The target is a cupin domain-containing protein from Granulicella.

Target sequence: MTADEVKKLLSLQPHPREGGWYVRTWKAPEWVAVDERYDGPRRTSTAIYYLLEPATFSEMHTLQSDEIFHHYLGDAVEMLQLFANGSTQVTVIGKDIAAGQKLQHVVQRGVWQGSRLLKPAGWALLGCTVSPGFEFVDYQDASAEELIAKWPGEAERVRALTNR

Starting minibinder sequence: FDFHALGIKLNQKEAAEGKKIAGVLYEKYSKDEKLKKIILDLRDFAADQFEQAVFDDFEEEKNR

In silico complex, binder last:
Amino acid sequence: MTADEVKKLLSLQPHPREGGWYVRTWKAPEWVAVDERYDGPRRTSTAIYYLLEPATFSEMHTLQSDEIFHHYLGDAVEMLQLFANGSTQVTVIGKDIAAGQKLQHVVQRGVWQGSRLLKPAGWALLGCTVSPGFEFVDYQDASAEELIAKWPGEAERVRALTNR
Amino acid sequence: FDFHALGIKLNQKEAAEGKKIAGVLYEKYSKDEKLKKIILDLRDFAADQFEQAVFDDFEEEKNR
Repeated sequence: MTADEVKKLLSLQPHPREGGWYVRTWKAPEWVAVDERYDGPRRTSTAIYYLLEPATFSEMHTLQSDEIFHHYLGDAVEMLQLFANGSTQVTVIGKDIAAGQKLQHVVQRGVWQGSRLLKPAGWALLGCTVSPGFEFVDYQDASAEELIAKWPGEAERVRALTNR
Repeated sequence: FDFHALGIKLNQKEAAEGKKIAGVLYEKYSKDEKLKKIILDLRDFAADQFEQAVFDDFEEEKNR
């Protein structure tokens, strides 16, 4: 099965900001009252399919809500996380659990995250769930220079995962 | 109510204002279950329009 076949079968579309290909698969019918981090109430959860290929990456960004990544099909994904305390983490999301790859991975709200295929070949299909549910106003990106100023030890990965 | 069926398209500023108005209405009327549902449907529509408007503006800038 090719990436193009997956795009057609799941009706994926390009993500103009984050990169990659996605479709929203869930908007919960129930709403939750939230705090001042949000501009208003949110759905209890939202979910997408998310596909990466060698030519695309998920740009470095934060969200106002926690996000859970699920590895569904294809190859392993490398995720860089940058934490407010100055620490960083690289996580491999994939199917090889014997090698320590994660089938499921949580990114807590406010943590900078960016992702690409672990190897420059193949494709990966992820599920991403967000609780409280995602609205685009919750999405924040940054330039490579802004992130490198705070996390200089990850300069190379940050440059590879930013568009400006 | 299905605001998406009305065929209305908002720019970023209009959608943000729509979300703000829905927020004010929610604060005042959320204990009325009928009004609460309509207010949340309006809020949801405005949020979807904001996202689409941001994407449309981004595509327009990229093509300049």

All structures and effects on binding described here are computed, and none has been tested by experiment.

Problem: Phe55, in the binder's second helix, rests against the target's His15, Pro16, Arg17 and Phe136. Assess whether F55I damages predicted binding.

Solution: It doesn't; modeled binding is stable. Of those partners, Ile55 keeps only Pro16, but other changes may compensate, including a hydrogen bond from binder Glu51 to target Tyr22. The starting design remains the parent sequence, the best so far, on which each change is made.

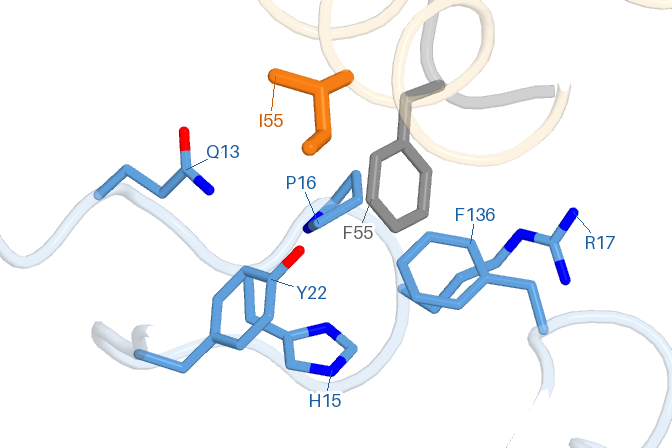
F55I beside target His15, Pro16, Arg17 and Phe136, with the old side chain gray, the new one orange and target residues blue. Each close-up shows one of several predicted models, with close polar atoms joined by dashes; the text goes by what most predictions agree on, which may be fewer bonds.

Problem: Binder Phe58, further along that helix, lies on the target's loop residues Pro16 and Arg17. Can the F58N variant out-bind the parent sequence?

Solution: No, it is predicted to fall short, and is dropped. No reliable bound arrangement emerges. A polar amide is probably a poor partner for the nonpolar proline ring.

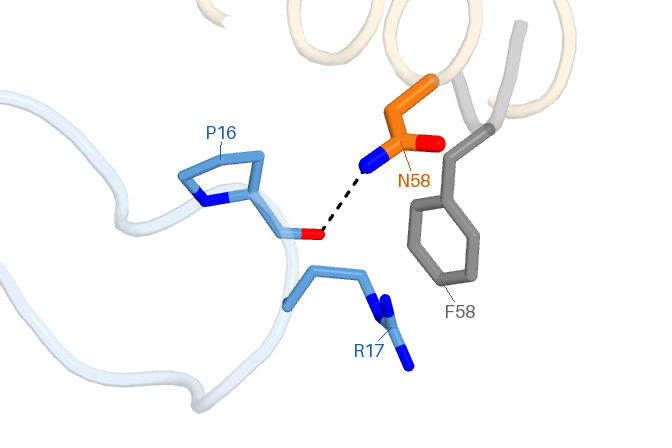
F58N with target Pro16 and Arg17.

Problem: In the second helix, binder Leu40 touches target Trp31, while binder Glu51 forms a salt bridge with target Arg24 and leans on Phe136. Would L40F/E51K hurt the binder's grip?

Solution: Yes, it would greatly weaken predicted binding, leaving the binder's placement uncertain. Lysine puts a positive charge where Arg24 had a negative partner, a plausible cause, though the bulkier Phe40 could also contribute. Neither change is kept.

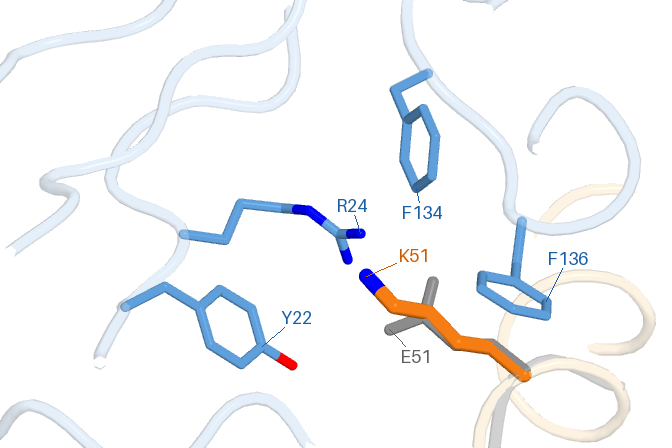
E51K, laid onto the earlier design's pose, near target Tyr22, Arg24 and Phe136.

Problem: Binder Asp44, in the second helix, makes salt bridges with the target's Lys27 and Arg43 and touches its Trp31. Is the design a worse binder after D44A?

Solution: No, it is predicted to bind better, and becomes the parent sequence. Ala44 gives up the salt bridges but stays against Trp31. Elsewhere, binder Lys19 gains a salt bridge with target Glu135, and binder Tyr26 meets target Pro41. Alanine favors helices and may suit the tryptophan better than a carboxylate, which is costly to shield from water.

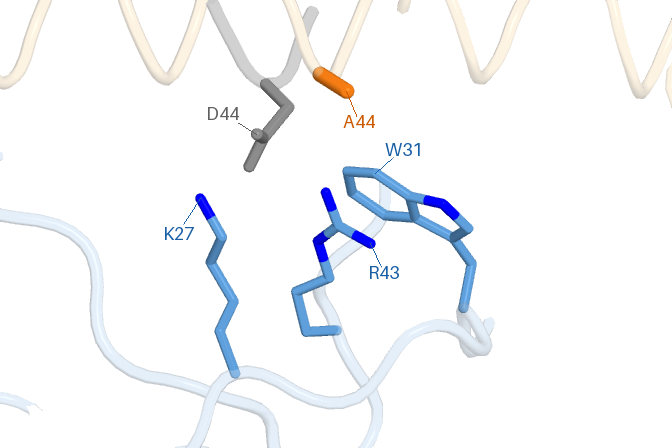
D44A with target Lys27, Trp31 and Arg43.

Problem: Lys19, in the binder's first helix, pairs with the target's Asp39 and Glu135. Were the binder to carry K19R, how would it fare against the parent sequence?

Solution: Likely worse, by prediction, so lysine stays. Arg19 keeps the Asp39 salt bridge and touches target Val137, but loses Glu135. Its broad, flat tip may fit between the acids less well than lysine's compact amine.

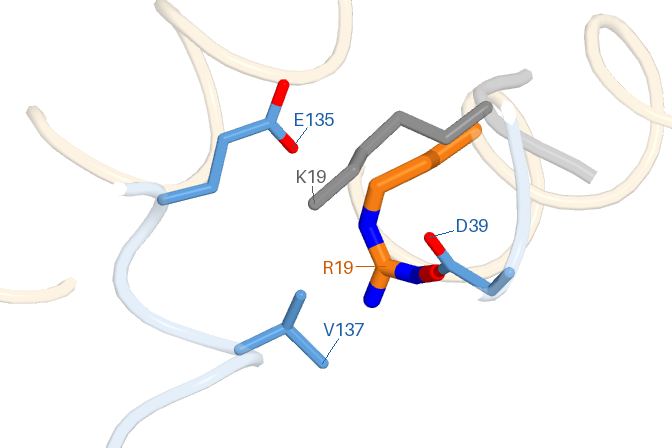
K19R with target Asp39, Glu135 and Val137.

Problem: The binder's own Arg43, in the second helix, touches target Trp31 and Pro41, hydrogen-bonds to the Pro41 backbone and forms salt bridges with Asp39 and Glu135. It also lies near the target's positive Arg42. Assess whether R43Q damages predicted binding.

Solution: It doesn't; modeled binding improves, and R43Q joins D44A in the parent sequence. Gln43 retains only the packing on Trp31 and Pro41, while binder Lys19 gains contact with target Val137 and binder Phe50 with target Phe136. Relief of the repulsion from Arg42 may outweigh the lost bonds, especially since Lys19 already serves the same acids.

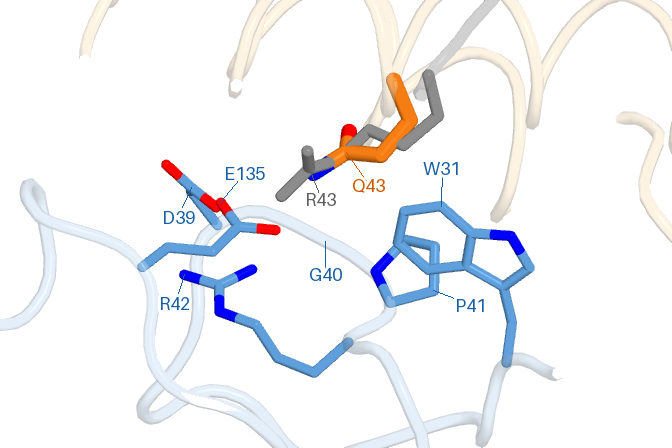
R43Q with target Trp31, Asp39, Pro41, Arg42 and Glu135.

Problem: Binder Glu51 still engages target Arg24 and Phe136, and binder Phe58 now covers target Pro14 and Pro16. Can the E51Y/F58L variant out-bind the parent sequence?

Solution: No, it is predicted to fall far short, with no dependable docked structure, and is discarded. Leucine remains nonpolar, whereas tyrosine cannot form the Arg24 salt bridge. That makes position 51 the likelier cause, although this design cannot separate the changes.

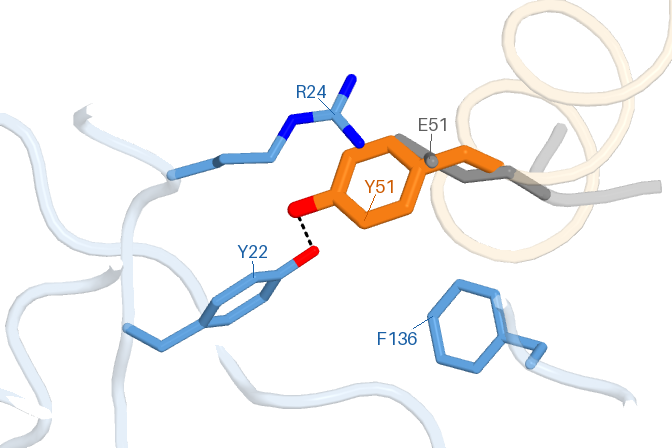
E51Y with target Tyr22, Arg24 and Phe136.

Problem: Binder Val54, in the second helix, nestles among the target's Pro16, Arg17 and Phe136. Would V54D hurt the binder's grip?

Solution: Yes, predicted binding would weaken sharply, so valine stays. The model finds no convincing complex. Burying a carboxylate against proline and phenylalanine probably costs more than any attraction to Arg17 repays.

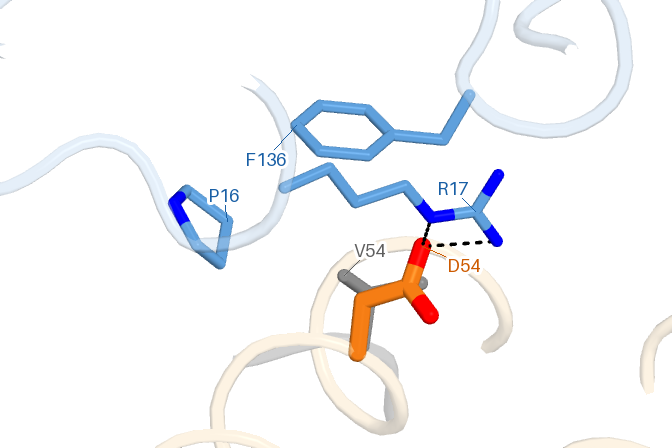
V54D with target Pro16, Arg17 and Phe136.

Problem: Binder Glu59, late in the second helix, has no consistent partner on the target in the parent sequence. Is the design a worse binder after E59D?

Solution: No, it is predicted to bind about the same, and the parent sequence stands. Asp59 also makes no lasting contact, so shortening this acid presumably matters little.

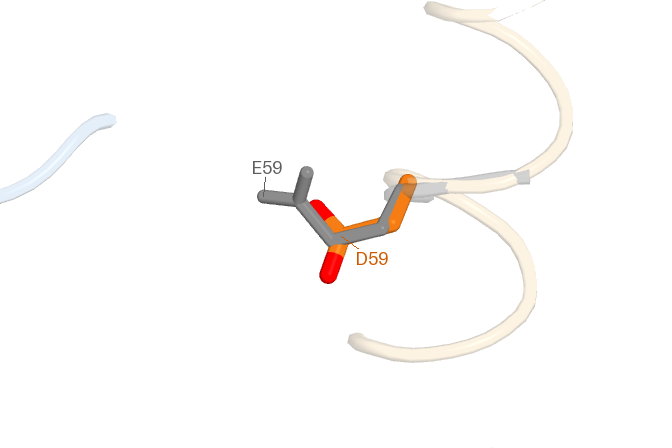
E59D, with no target residue close enough to be drawn.

Problem: Tyr26, in the binder's first helix, rests on the target's loop residue Pro41. Were the binder to carry Y26M, how would it fare against the parent sequence?

Solution: Modeled binding is likely worse, and tyrosine is retained. Met26 still reaches Pro41, and binder Gln43 gains a hydrogen bond to target Glu135, so the contacts alone do not explain the decline. A flat aromatic ring may cradle proline better than a flexible chain does.

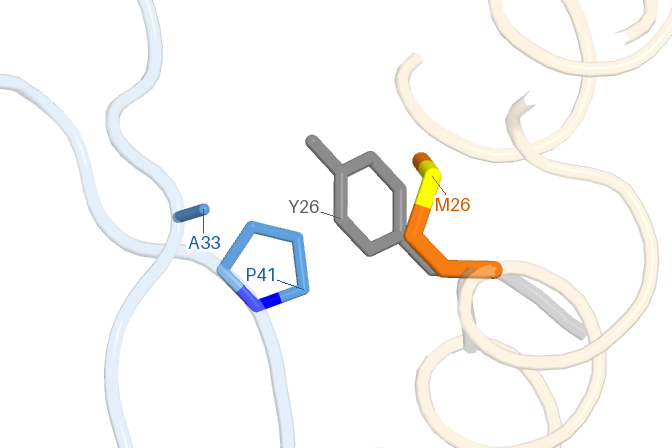
Y26M with target Ala33 and Pro41.

Problem: The ring of binder Phe58 spans target Pro14 and Pro16. Assess whether F58A damages predicted binding.

Solution: It doesn't; modeled binding is stable, and the parent sequence is unchanged. Ala58 loses Pro14 but still touches Pro16. The ring appears dispensable, which suggests that asparagine's earlier setback came from polarity more than size, although it was tried in a different parent sequence.

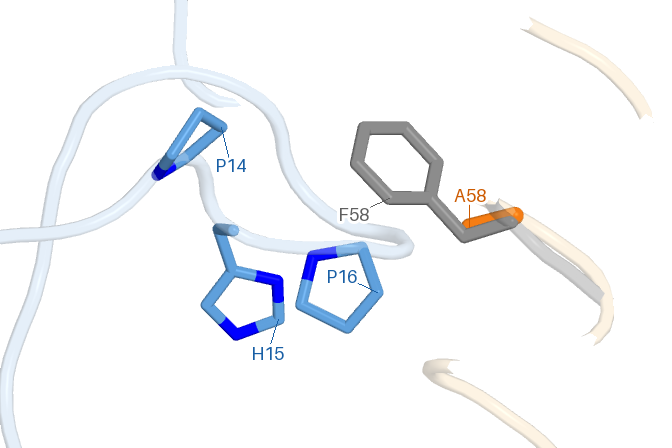
F58A with target Pro14, His15 and Pro16.

Problem: Binder Phe50, in the second helix, sits against Phe136 and Val137 on a target helix. Can the F50Y variant out-bind the parent sequence?

Solution: No, the prediction is a tie, and phenylalanine stays. Tyr50 has the same partners, so the ring probably does the work while the added hydroxyl is simply tolerated.

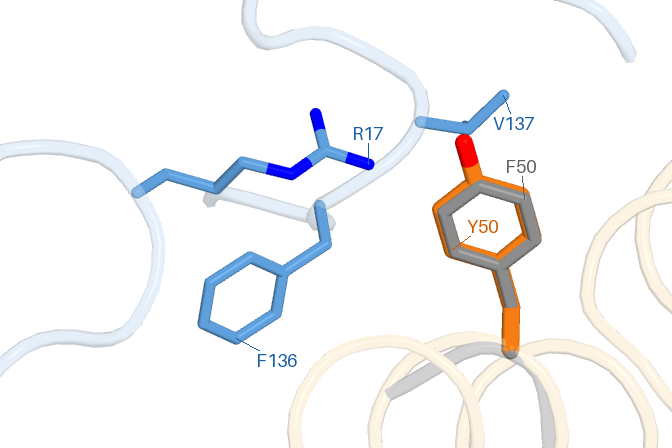
F50Y with target Arg17, Phe136 and Val137.

Problem: Gly23, in the binder's first helix, only grazes target Asp39 and Gly40, while binder Glu51 meets target Arg24 and Phe136. Would G23Y/E51Y hurt the binder's grip?

Solution: Yes, it would severely weaken predicted binding, and both changes are dropped. No trustworthy binding mode is found. Losing the acid opposite Arg24 is again a suspect, but a large ring at position 23 could also crowd the target's loop.

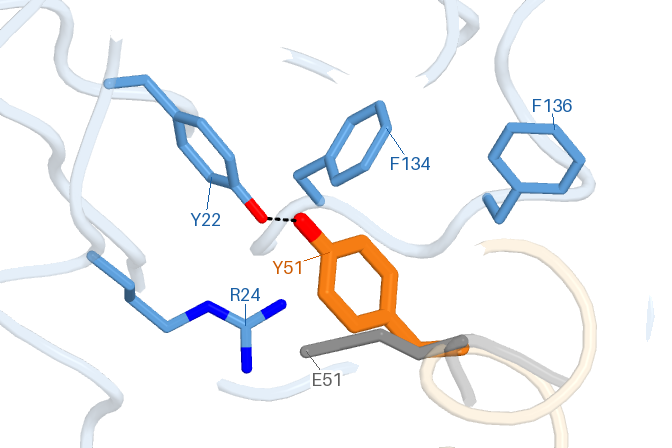
E51Y with target Tyr22, Arg24, Phe134 and Phe136.

Problem: Binder Glu51 reaches target Arg24 with its charged tip and also lies against Phe136. Is the design a worse binder after E51D alone?

Solution: Yes, it is predicted to bind far worse, so glutamate stays. Asp51 keeps the salt bridge and the Phe136 contact, and binder Gln43 adds a hydrogen bond to target Glu135, so the contacts do not account for the drop. The shorter side chain may reach Arg24 only with strain, and aspartate is less favorable in a helix. Charge alone seems insufficient here.

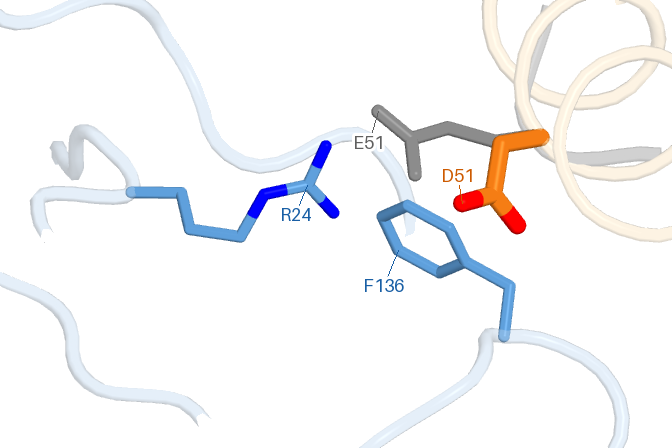
E51D with target Arg24 and Phe136.

Problem: Binder Ala46, in the second helix, makes no persistent target contact, while binder Phe58 touches target Pro14 and Pro16. Were the binder to carry A46L/F58V, how would it fare against the parent sequence?

Solution: Likely better, by prediction, and both changes enter the parent sequence. Leu46 has no regular target partner either, Val58 touches only Pro16, and binder Phe55 leaves target Phe136. These contacts offer no clear reason for the gain. Leucine might steady the binder's fold, or valine might fit Pro16 neatly, but neither can be credited alone.

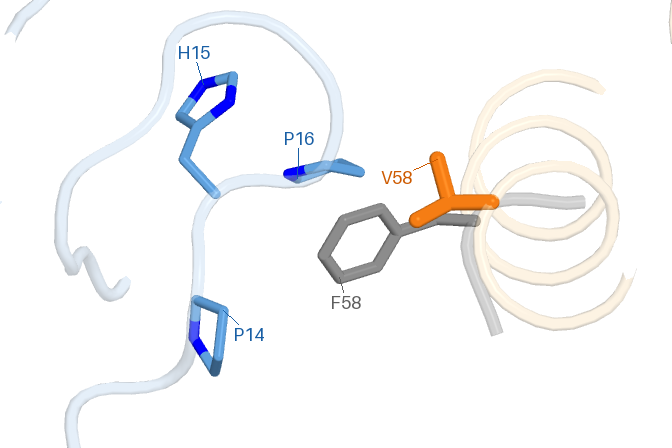
F58V with target Pro14, His15 and Pro16.

Problem: Binder Ala47, midway along the second helix, sits against target Glu135. Assess whether A47Y damages predicted binding.

Solution: It does; modeled binding suffers badly, and alanine is kept. Tyr47 touches the target's Trp31, Arg42, Glu135 and Val137 and hydrogen-bonds to Asp39 and Arg42. However, binder Lys19 loses its Glu135 salt bridge, binder Tyr26 leaves target Pro41, and binder Glu51 comes near the like-charged Glu135. The ring probably wedges into a tight space, making its own contacts at its neighbors' expense.

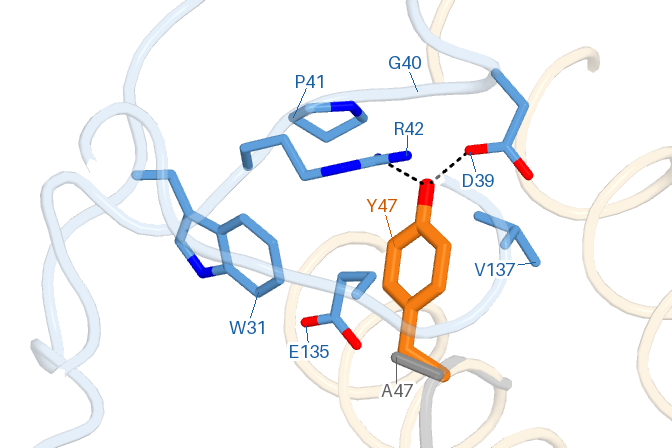
A47Y with target Trp31, Asp39, Arg42, Glu135 and Val137.

Problem: In the second helix, binder Asp48 forms a salt bridge with target Lys27, and binder Glu51 pairs with target Arg24 beside Phe136. Can the D48E/E51Q variant out-bind the parent sequence?

Solution: No, it is predicted to fall far short, without a credible bound structure, and is set aside. Glutamine has glutamate's length but no charge, which may undo the pairing with Arg24. The longer acid at position 48 could share the blame.

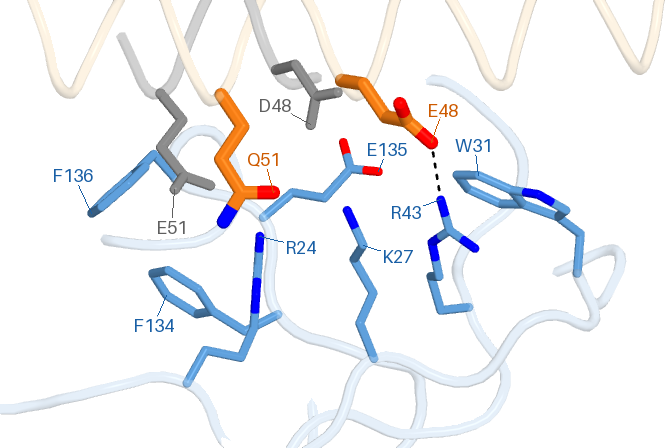
D48E/E51Q with target Arg24, Lys27, Trp31 and Phe136.

The best design overall carries R43Q/D44A/A46L/F58V. It has a confidently modeled interface and is predicted to bind far better than the starting design.

Final sequence: FDFHALGIKLNQKEAAEGKKIAGVLYEKYSKDEKLKKIILDLQAFLADQFEQAVFDDVEEEKNR

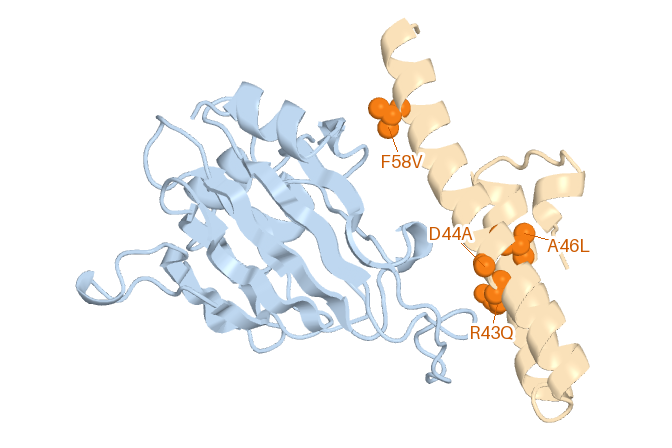
The final complex, with the target pale blue, the binder pale orange and side chains that differ from the start as orange spheres.

Against this target, the predictions favor a largely nonpolar face on the binder's second helix, supported by well-placed charges. Glutamate is preferred at binder position 51, opposite target Arg24: even aspartate fares poorly, as does every combination that replaces it. Lysine suits position 19, between target Asp39 and Glu135, better than arginine. Binder Asp48 pairs with target Lys27, though it was never changed alone.

Around target Trp31 and Pro41, the models favor uncharged residues, namely binder Gln43 and Ala44 alongside Leu40, with aromatic Tyr26 on the proline. Around target Pro16, Phe136 and Val137, they favor nonpolar packing from binder positions 50, 54, 55 and 58. Position 50 accepts phenylalanine or tyrosine, 55 tolerates isoleucine, and 58 can be small. Leu46 with Val58 is favored as a pair.

The predictions argue against a large ring at binder position 47, an acid at 54, asparagine at 58 and arginine at 43, close to the target's Arg42. They favor a good fit at each site over simply adding salt bridges or contacts.